# Side-chain swaps in an antibody Fv modelled against a Spiroplasma IIB protein

The target was the cellobiose-specific IIB component of a Spiroplasma sugar phosphotransferase system, or possibly one domain of it.

Target sequence: MKKISLICSAGISTNRILDKINDVIAKNNYDMQFFAITPEELENDDYDIILLAPQVEYLTTKIRAILKNSKVVVLPSELYINNDSEGIINFVNTLFD

Starting Fv: VH: QVQLVQSGAEVKKPGSSVKVSCKASGGSFNMRNISWVRQAPGQGLEWMGWIVFGLDLTNYAQKFQGRVIITADESSNTAYMELNSLKSEDTAVYYCAKLQPLEYDPGSTYPTFALAIWGQGTMVTVSS VL: DIVLTQTPLSLPVSLGDQASISCRSSQSILDSNGKTSLHWYLQKPGQSPKLLIYKVSNRASGVPDRFSGSGSGTDFTLKISRVEAEDLGVYFCSQKDSSGRVTFGAGTKLELK

Predicted starting complex, target first:
């Protein structure tokens, strides 16, 4: 089970994008678990991949220093803005290769 | 068992500042998010703000914006809360509290985060 | 800017009574994963607050099963099935919103008649 977290800032509707992603995961039986957190909820390493929303890209270096065992990558803006759940999952799959 | 230990009581004059410390002790512990919460005598709890260790991020309640400074020293696992321009209305017990992840839900959800570990409190009295 | 309104502010009881405390939020209180982030604390005299119930209905470690939480939307309830002396104190509801800001209700003092 791959654990993927989306880190986003306040004022962004994370529930909507997360719901669509989980629907795609369930329909296709992908071996993934997607979470959403905000920066103040950051804890120790427990994720395979950390996706940063574009609005929190400025935190990349500091998050990498905290989460040394996770692959920390900024989500392309168009995937995030358009709620492109299949595109997000495809992007995540390229990070495992 | 992790504990948060705060600095001792202080008596201050109006117009001065106070700086309260909050240090983690015991166990293996990541002091990631620390909030400060105060309670005036006979009153309720009032959240002042938090700091995220390692991210240099703070968030202050509107009421305290411009008067409160929350800082951290990650190497000593210590948070600080400084309140400036003290008034008699600032007489209160000041608590630090750690945001903790609580029990994961089965399936696709992340745990809920709540202020589950609290310091013993620091009484700050502001009087002439 | 979420306001939590607790009722009653004072709840006189006899030991063995059932007690019920209400918390109403000014708007929906969902975390980043769409879960209701409503928590309950007990503060006994001279002590720090202690987490009692988290995420509406989950008892924190060591909390007796006479405590239960329920609710949905903006209306939440804490119940004590049989009040004991160690349950006396001030109960606070609390929430953390999606931006990480925390608010507390004004508190409900559970006290003997």
């Amino acid at each position: 089970m791959k654990k993927i977290s989306l880190i986003c800032s306040a004022g962004i509707s994370t529930n909507r994008i997360l719901d669509k992603i989980n629907d795609v995961i369930a329909k296709n039986n992908y071996d993934m678990q997607f979470f959403a957190i905000t920066p103040e909820e950051l804890e120790n390493d427990d994720y395979d991949i950390i996706l940063l929303a574009p609005q929190v890209e400025y935190l990349t270096t500091k998050i990498r220093a905290i989460l040394k065992n996770s692959k920390v990558v900024v989500l392309p803006s168009e995937l995030y803005i358009n709620n492109d759940s299949e595109g997000i999952i495809n992007f995540v799959n390229t990070l495992f290769d | 068992q992790v504990q948060l230990v705060q600095s001792g009581a202080e008596v201050k004059k109006p117009g001065s500042s106070v700086k309260v410390s909050c240090k983690a002790s015991g166990g293996s512990f990541n002091m990631r998010n620390i909030s400060w919460v105060r309670q005036a005598p006979g009153q309720g709890l009032e959240w002042m703000g938090w700091i995220v260790f390692g991210l240099d991020l703070t968030n202050y309640a509107q009421k305290f914006q411009g008067r409160v400074i929350i800082t951290a020293d990650e190497s000593s696992n210590t948070a600080y809360m400084e309140l400036n321009s003290l008034k008699s209305e600032d007489t209160a017990v000041y608590y630090c509290a750690k945001l903790q992840p609580l029990e994961y839900d089965p399936g696709s959800t992340y745990p809920t985060f709540a202020l589950a570990i609290w310091g013993q409190g620091t009484m700050v009295t502001v009087s002439s | 800017d979420i306001v939590l309104t607790q009722t009653p502010l004072s709840l006189p009881v006899s030991l063995g009574d059932q007690a019920s405390i209400s918390c109403r939020s000014s708007q929906s209180i969902l975390d980043s994963n769409g879960k209701t982030s409503l928590h309950w604390y007990l503060q006994k005299p001279g002590q720090s607050p202690k987490l009692l119930i988290y995420k509406v209905s989950n008892r924190a470690s060591g909390v007796p099963d006479r405590f239960s939480g329920s609710g949905s939307g903006t209306d939440f309830t804490l119940k004590i099935s049989r009040v004991e002396a160690e349950d006396l104190g001030v109960y606070f509801c609390s929430q953390k919103d999606s931006s990480g800001r925390v608010t507390f209700g004004a508190g409900t003092k559970l006290e003997l008649k």

The site spanned the helix bearing Asn15, a strand from Gln33 to Ile37, the acidic stretch from Glu40 to Glu43, and the helical surface around Lys62 and Ile66. Every structure and outcome here was computed, and no binding was measured.

Antibody residues are prefixed H: (heavy) or L: (light), target residues have no prefix, and numbering is sequential along each chain. Each mutant was compared with the best design at that point, the parent sequence.

## The acidic stretch and neighbouring strand

The first mutant combined H:S108L and H:F113L in CDR-H3. H:Ser108 had grazed Gln33 and Phe35, while H:Phe113 lay against Glu41. It ranked lower. H:Leu113 still met Glu41, but H:Leu108 found no stable partner and the salt bridge from H:Lys98 to Glu43 disappeared. Losing that charge pair may have outweighed new packing between H:Leu57 and Pro39.

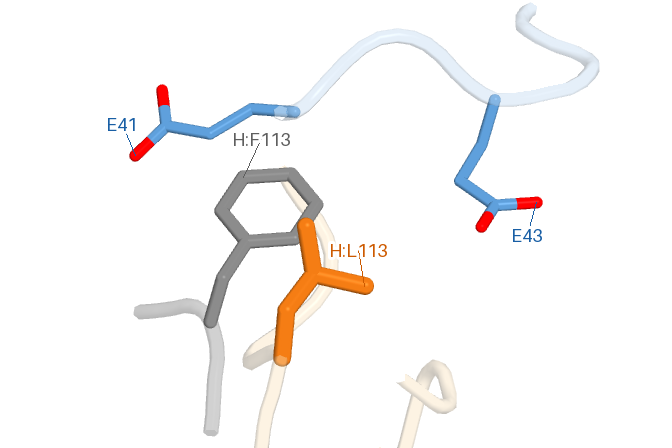
H:F113L beside Glu41 and Glu43, with the old side chain gray, the new one orange and target residues blue. Throughout, dashed lines are the polar contacts of just the one model drawn; the description keeps to bonds found in a majority of the models.

H:V52T and L:G100S both lay at Glu40, which H:Val52 packed against and L:Gly100 only brushed. The modelled interface improved, and this mutant became the parent sequence. H:Thr52 kept the packing, while L:Ser100 hydrogen-bonded to Glu40 through both backbone and side chain. A small hydroxyl suits a carboxylate and plausibly offset the lost salt bridge between L:Lys96 and Glu40, although neither swap was tested alone.

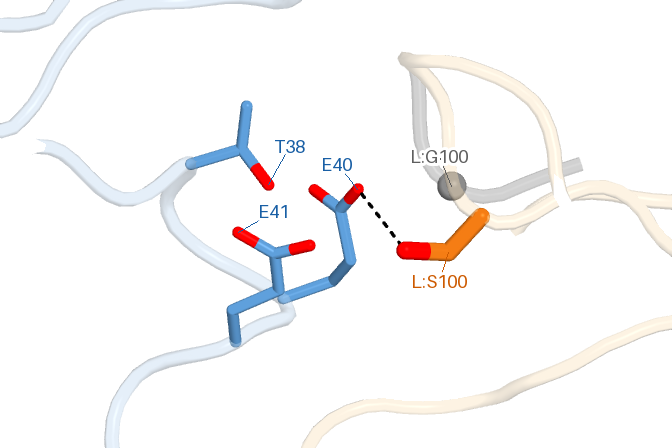
L:G100S with Thr38, Glu40 and Glu41.

H:F29S replaced a residue without a lasting target contact, and H:Y110F removed a hydroxyl bonded to Asp19 from a ring resting on Leu18 and Ala36. The ranking was essentially unchanged. H:Ser29 skimmed Asn44 and H:Phe110 retained the ring's packing, suggesting that the Asp19 bond was dispensable.

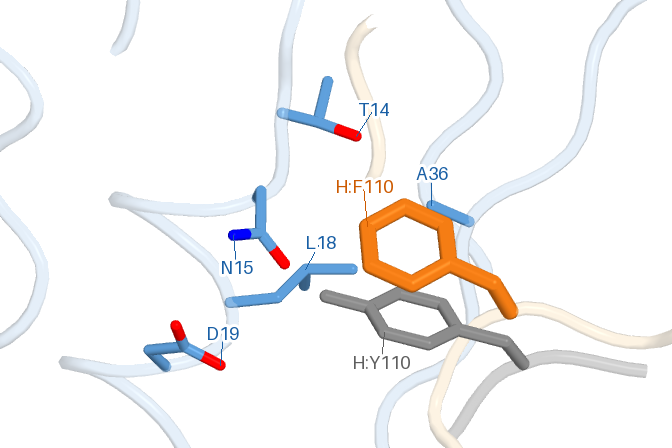
H:Y110F among Thr14, Asn15, Leu18, Asp19 and Ala36.

## The flanks of the site

H:N30F, H:R32H and H:L57R came together. H:Asn30 had lightly touched Asn44, and H:Arg32 had bonded to it while packing on Leu42, Glu43 and Ile66. H:Leu57 sat at the fringe of Pro39, Tyr58 and Leu59. The result was a predicted loss. H:Arg57 gained a salt bridge to Glu40, but H:Phe30 made only glancing contact and H:His32 disengaged. H:Leu55 also left Lys62 and Ile66, and H:Tyr110 left Leu18. The new charge pair apparently could not repay this wider rearrangement.

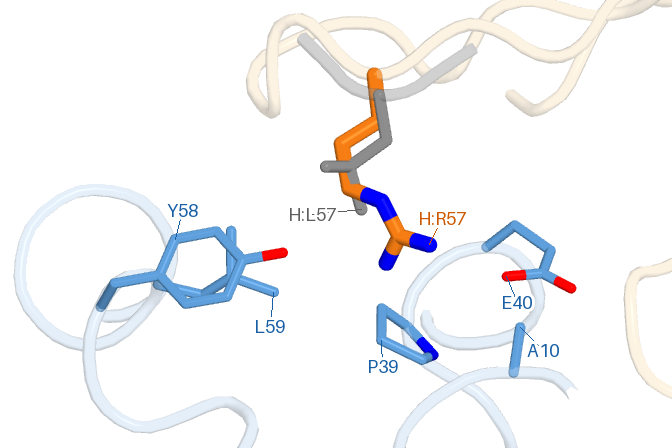
H:L57R with Ala10, Pro39, Glu40, Tyr58 and Leu59.

H:F53V, L:S32A and L:S99G trimmed peripheral residues. H:Phe53 had brushed Ile66, L:Ser32 had bordered Thr14, Asn15 and Thr38, and L:Ser99 had skimmed Ala10 and Glu40. The mutant ranked level with the parent sequence. H:Val53 and L:Gly99 kept their faint contacts, and backbone hydrogen bonds joined L:Ala32 to Asn15 and H:Thr109 to Ala36. The original side chains probably contributed little.

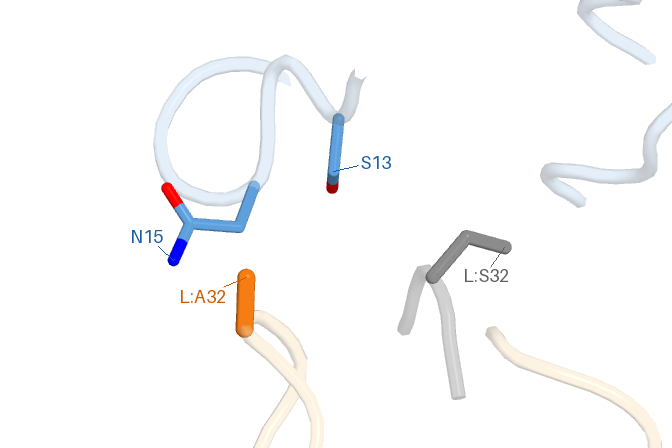
L:S32A near Ser13 and Asn15, with the old binder superimposed on the new pose.

The next mutant carried H:G54T, H:Y104V and L:S32R. H:Gly54 had lain just within reach of Lys62 and Ile66, H:Tyr104 against Phe35, and L:Ser32 loosely beside Thr14, Asn15 and Thr38. Here the modelled interface deteriorated. H:Thr54 packed on Ile66 and L:Arg32 on Thr38, but H:Arg32 withdrew from Leu42 and Ile66. H:Val104 lost Phe35, probably because valine was too short to reach the ring.

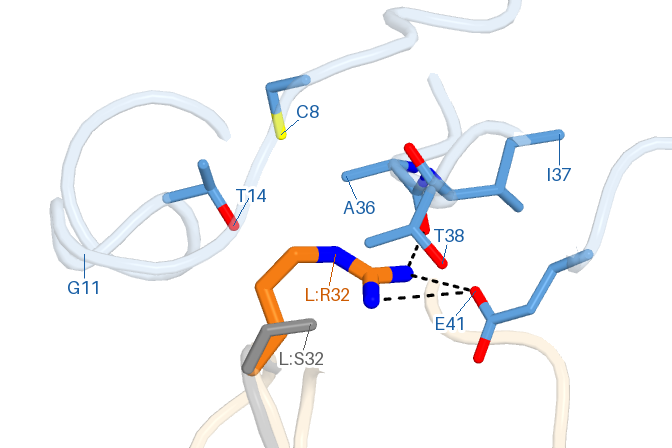
L:S32R with Cys8, Gly11, Thr14, Ala36, Ile37, Thr38 and Glu41.

H:G54Y and H:L55F added aromatic bulk to CDR-H2, accompanied by H:P101A in CDR-H3. The glycine had grazed Lys62 and Ile66, the leucine had covered both along with Pro39, and the proline had rested on Glu43. This combination ranked lower. H:Tyr54 reached Ile66 and H:Phe55 spread onto Leu59 and Ile63, whereas H:Ala101 scarcely met Glu43. Removing a flexible glycine and a rigid proline may have disturbed the loops more than the added packing helped.

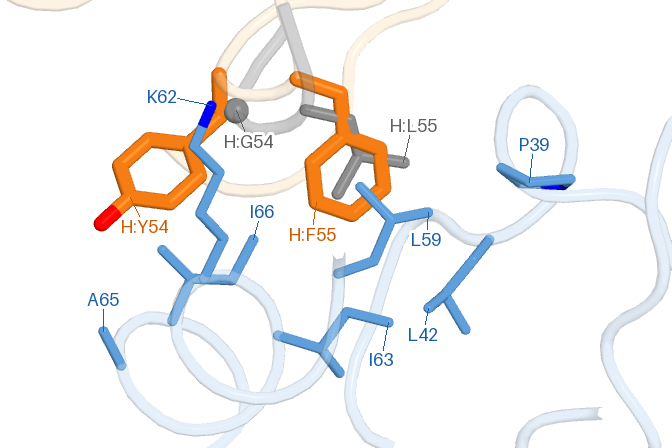
H:L55F and H:G54Y facing Pro39, Leu42, Leu59, Lys62, Ile63, Ala65 and Ile66.

## The Asn15 helix and the centre of the site

H:S108G, H:Y110R and L:N33S were made together. H:Ser108 had brushed Gln33, H:Tyr110 had engaged Leu18, Asp19 and Ala36, and L:Asn33 had loosely bordered Thr14, Asn15, Leu18 and Ala36. Neither a predicted gain nor a loss emerged. H:Gly108 stayed marginal and L:Ser33 lost contact, while H:Arg110 packed on Asn15 and bonded to its side chain and backbone. This helix seemed to accept polar contacts in place of aromatic packing.

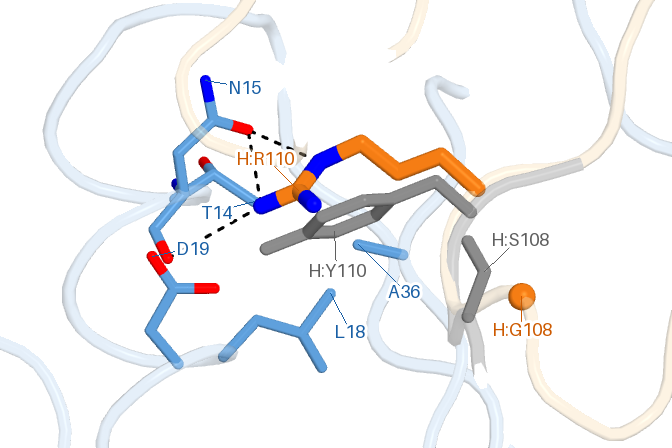
H:Y110R and H:S108G with Thr14, Asn15, Leu18, Asp19 and Ala36.

Another mutant joined H:G54E, H:D56Y and H:T109G. Besides replacing the glycine near Lys62 and Ile66, it removed the salt bridge from H:Asp56 to Lys62 and a threonine that bonded to Asn22 and packed on Phe34. A large predicted loss followed. The complex could not be modelled reliably, so new contacts were unknown. Stripping polar contacts from both flanks was one possible cause.

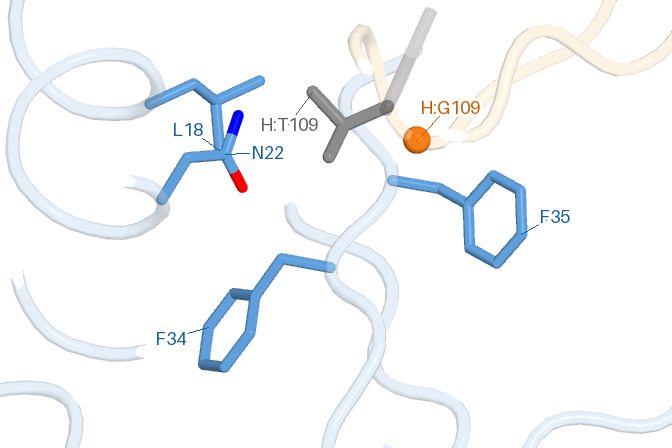
H:T109G near Leu18, Asn22, Phe34 and Phe35, with the mutant superimposed on the earlier design's pose.

H:G54T, again beside Lys62 and Ile66, was then paired with H:L99K, at a leucine lightly touching Glu40, Glu41 and Glu43. The mutant ranked far lower and yielded no trustworthy binding geometry. Because H:G54T had earlier appeared in a milder loss, suspicion fell on the lysine, which may have fitted poorly despite its complementary charge. No contacts were available to confirm this.

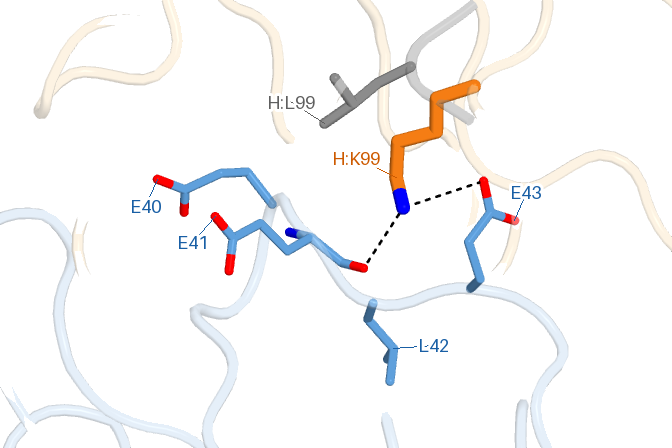
H:L99K beside Glu40, Glu41, Leu42 and Glu43.

H:F113L returned with L:S32G and L:S98N. H:Phe113 now lay on Ile37 and Glu41, L:Ser32 near Thr14, Asn15 and Thr38, and L:Ser98 near Ala10, Thr38 and Glu40. The ranking held steady. H:Leu113 kept only Glu41, the L:Gly32 backbone bonded to Asn15, and L:Asn98 remained peripheral. Leucine was thus tolerated at H:113, hinting that the first mutant's loss arose from H:S108L or its different background.

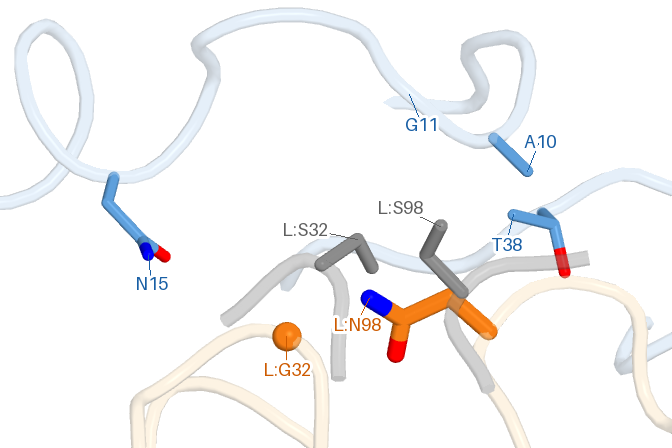
L:S98N and L:S32G with Ala10, Gly11, Asn15 and Thr38.

## Glu41, Glu43 and the Ile66 patch

H:R32F, H:Y104M and L:K35R altered separate loops. H:Arg32 had contacted Leu42, Glu43, Asn44 and Ile66, H:Tyr104 had packed on Phe35, and L:Lys35 had no consistent partner. Together they produced a predicted gain and became the parent sequence. L:Arg35 formed a salt bridge with Glu41, and H:Met104 preserved the Phe35 contact. H:Phe32 only grazed Glu43, but H:Asn30 settled onto Ile66 and Leu67 and H:Met31 onto Leu42, while H:Leu55 gave up its packing on Lys62 and Ile66. Both the charge pair and the reseated CDR-H1 could have contributed.

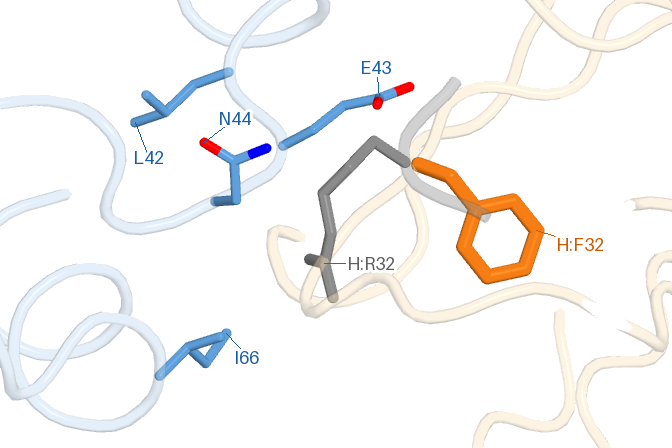
H:R32F beside Leu42, Glu43, Asn44 and Ile66.

H:P101G and L:R35M replaced the proline resting on Glu43 and the arginine paired with Glu41. The modelled interface deteriorated sharply. H:Gly101 made a backbone hydrogen bond to Glu43, but neutral L:Met35 lost the target, and contacts with Asn15, Lys62 and Ile66 fell away elsewhere. The missing charge and a more flexible CDR-H3 were both plausible causes.

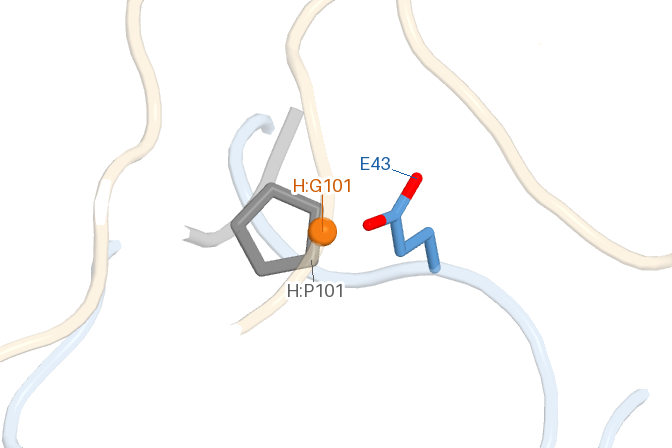
H:P101G at Glu43, with the old binder superimposed on the new pose.

H:M31I was combined with H:T109P and H:F113Y. H:Met31 had packed on Leu42, Glu43, Ile66 and Leu67, H:Thr109 had engaged Asn22 and Phe34, and H:Phe113 had covered Ile37 and Glu41. No clear change in rank resulted. H:Ile31 reproduced the methionine's contacts, H:Pro109 shifted to Leu18 and the Ala36 backbone, and H:Tyr113 added a hydrogen bond to the Glu41 backbone. These exchanges appeared roughly equivalent.

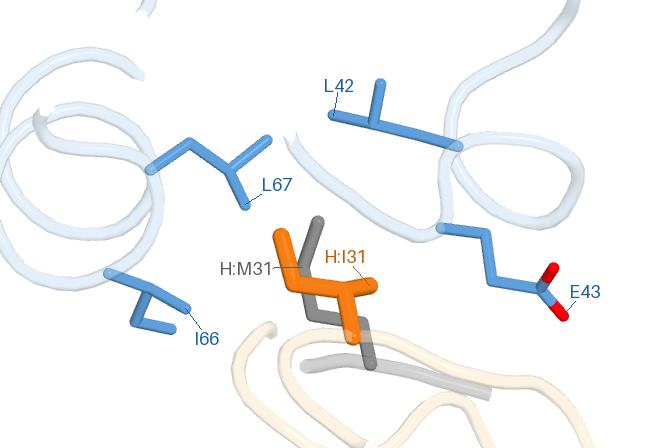
H:M31I against Leu42, Glu43, Ile66 and Leu67.

H:N30R was paired with H:M31I. Both original residues had bonded backbone to backbone with Glu43 and packed on Ile66 and Leu67, with the methionine also covering Leu42. The mutant ranked alongside the parent sequence. H:Ile31 kept the hydrophobic packing and H:Arg30 retained Ile66, but the backbone bonds vanished, suggesting that packing mattered more here.

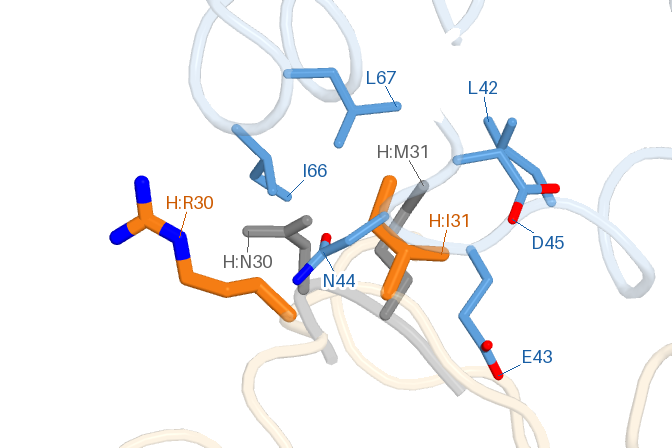
H:M31I and H:N30R with Leu42, Glu43, Asn44, Asp45, Ile66 and Leu67.

## The complete interface

The best design carried H:R32F, H:V52T, H:Y104M, L:K35R and L:G100S. It ranked higher than the starting Fv, and its interface was predicted with confidence.

Final Fv: VH: QVQLVQSGAEVKKPGSSVKVSCKASGGSFNMFNISWVRQAPGQGLEWMGWITFGLDLTNYAQKFQGRVIITADESSNTAYMELNSLKSEDTAVYYCAKLQPLEMDPGSTYPTFALAIWGQGTMVTVSS VL: DIVLTQTPLSLPVSLGDQASISCRSSQSILDSNGRTSLHWYLQKPGQSPKLLIYKVSNRASGVPDRFSGSGSGTDFTLKISRVEAEDLGVYFCSQKDSSSRVTFGAGTKLELK

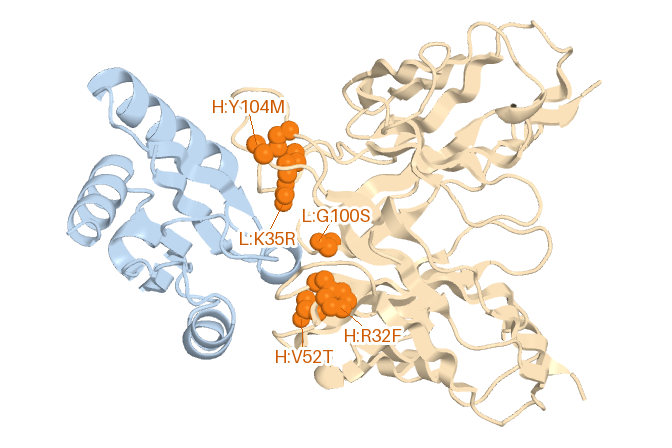
The final complex, with the target pale blue, the binder pale orange and side chains differing from the start as orange spheres.

The predictions favored well-placed partners for the acidic stretch. Glu40 took a small hydroxyl at L:100, with packing from H:Trp50 and H:Thr52. Glu41 paired with L:Arg35 and L:Lys96, and Glu43 met H:Lys98 and the ring of H:Pro101.

Around this core, the models favored methionine or isoleucine at H:31 for Leu42, Ile66 and Leu67, and a side chain at H:104 long enough to reach Phe35, such as methionine or tyrosine. H:110 tolerated aromatic residues or arginine, H:113 several large hydrophobic residues, and L:32 small ones.

The predictions argued against replacing H:Gly54 or H:Pro101, neutralizing L:Arg35, or adding positive charge indiscriminately, as at H:57 or H:99. Because every mutant combined swaps, these preferences remained inferences about individual positions.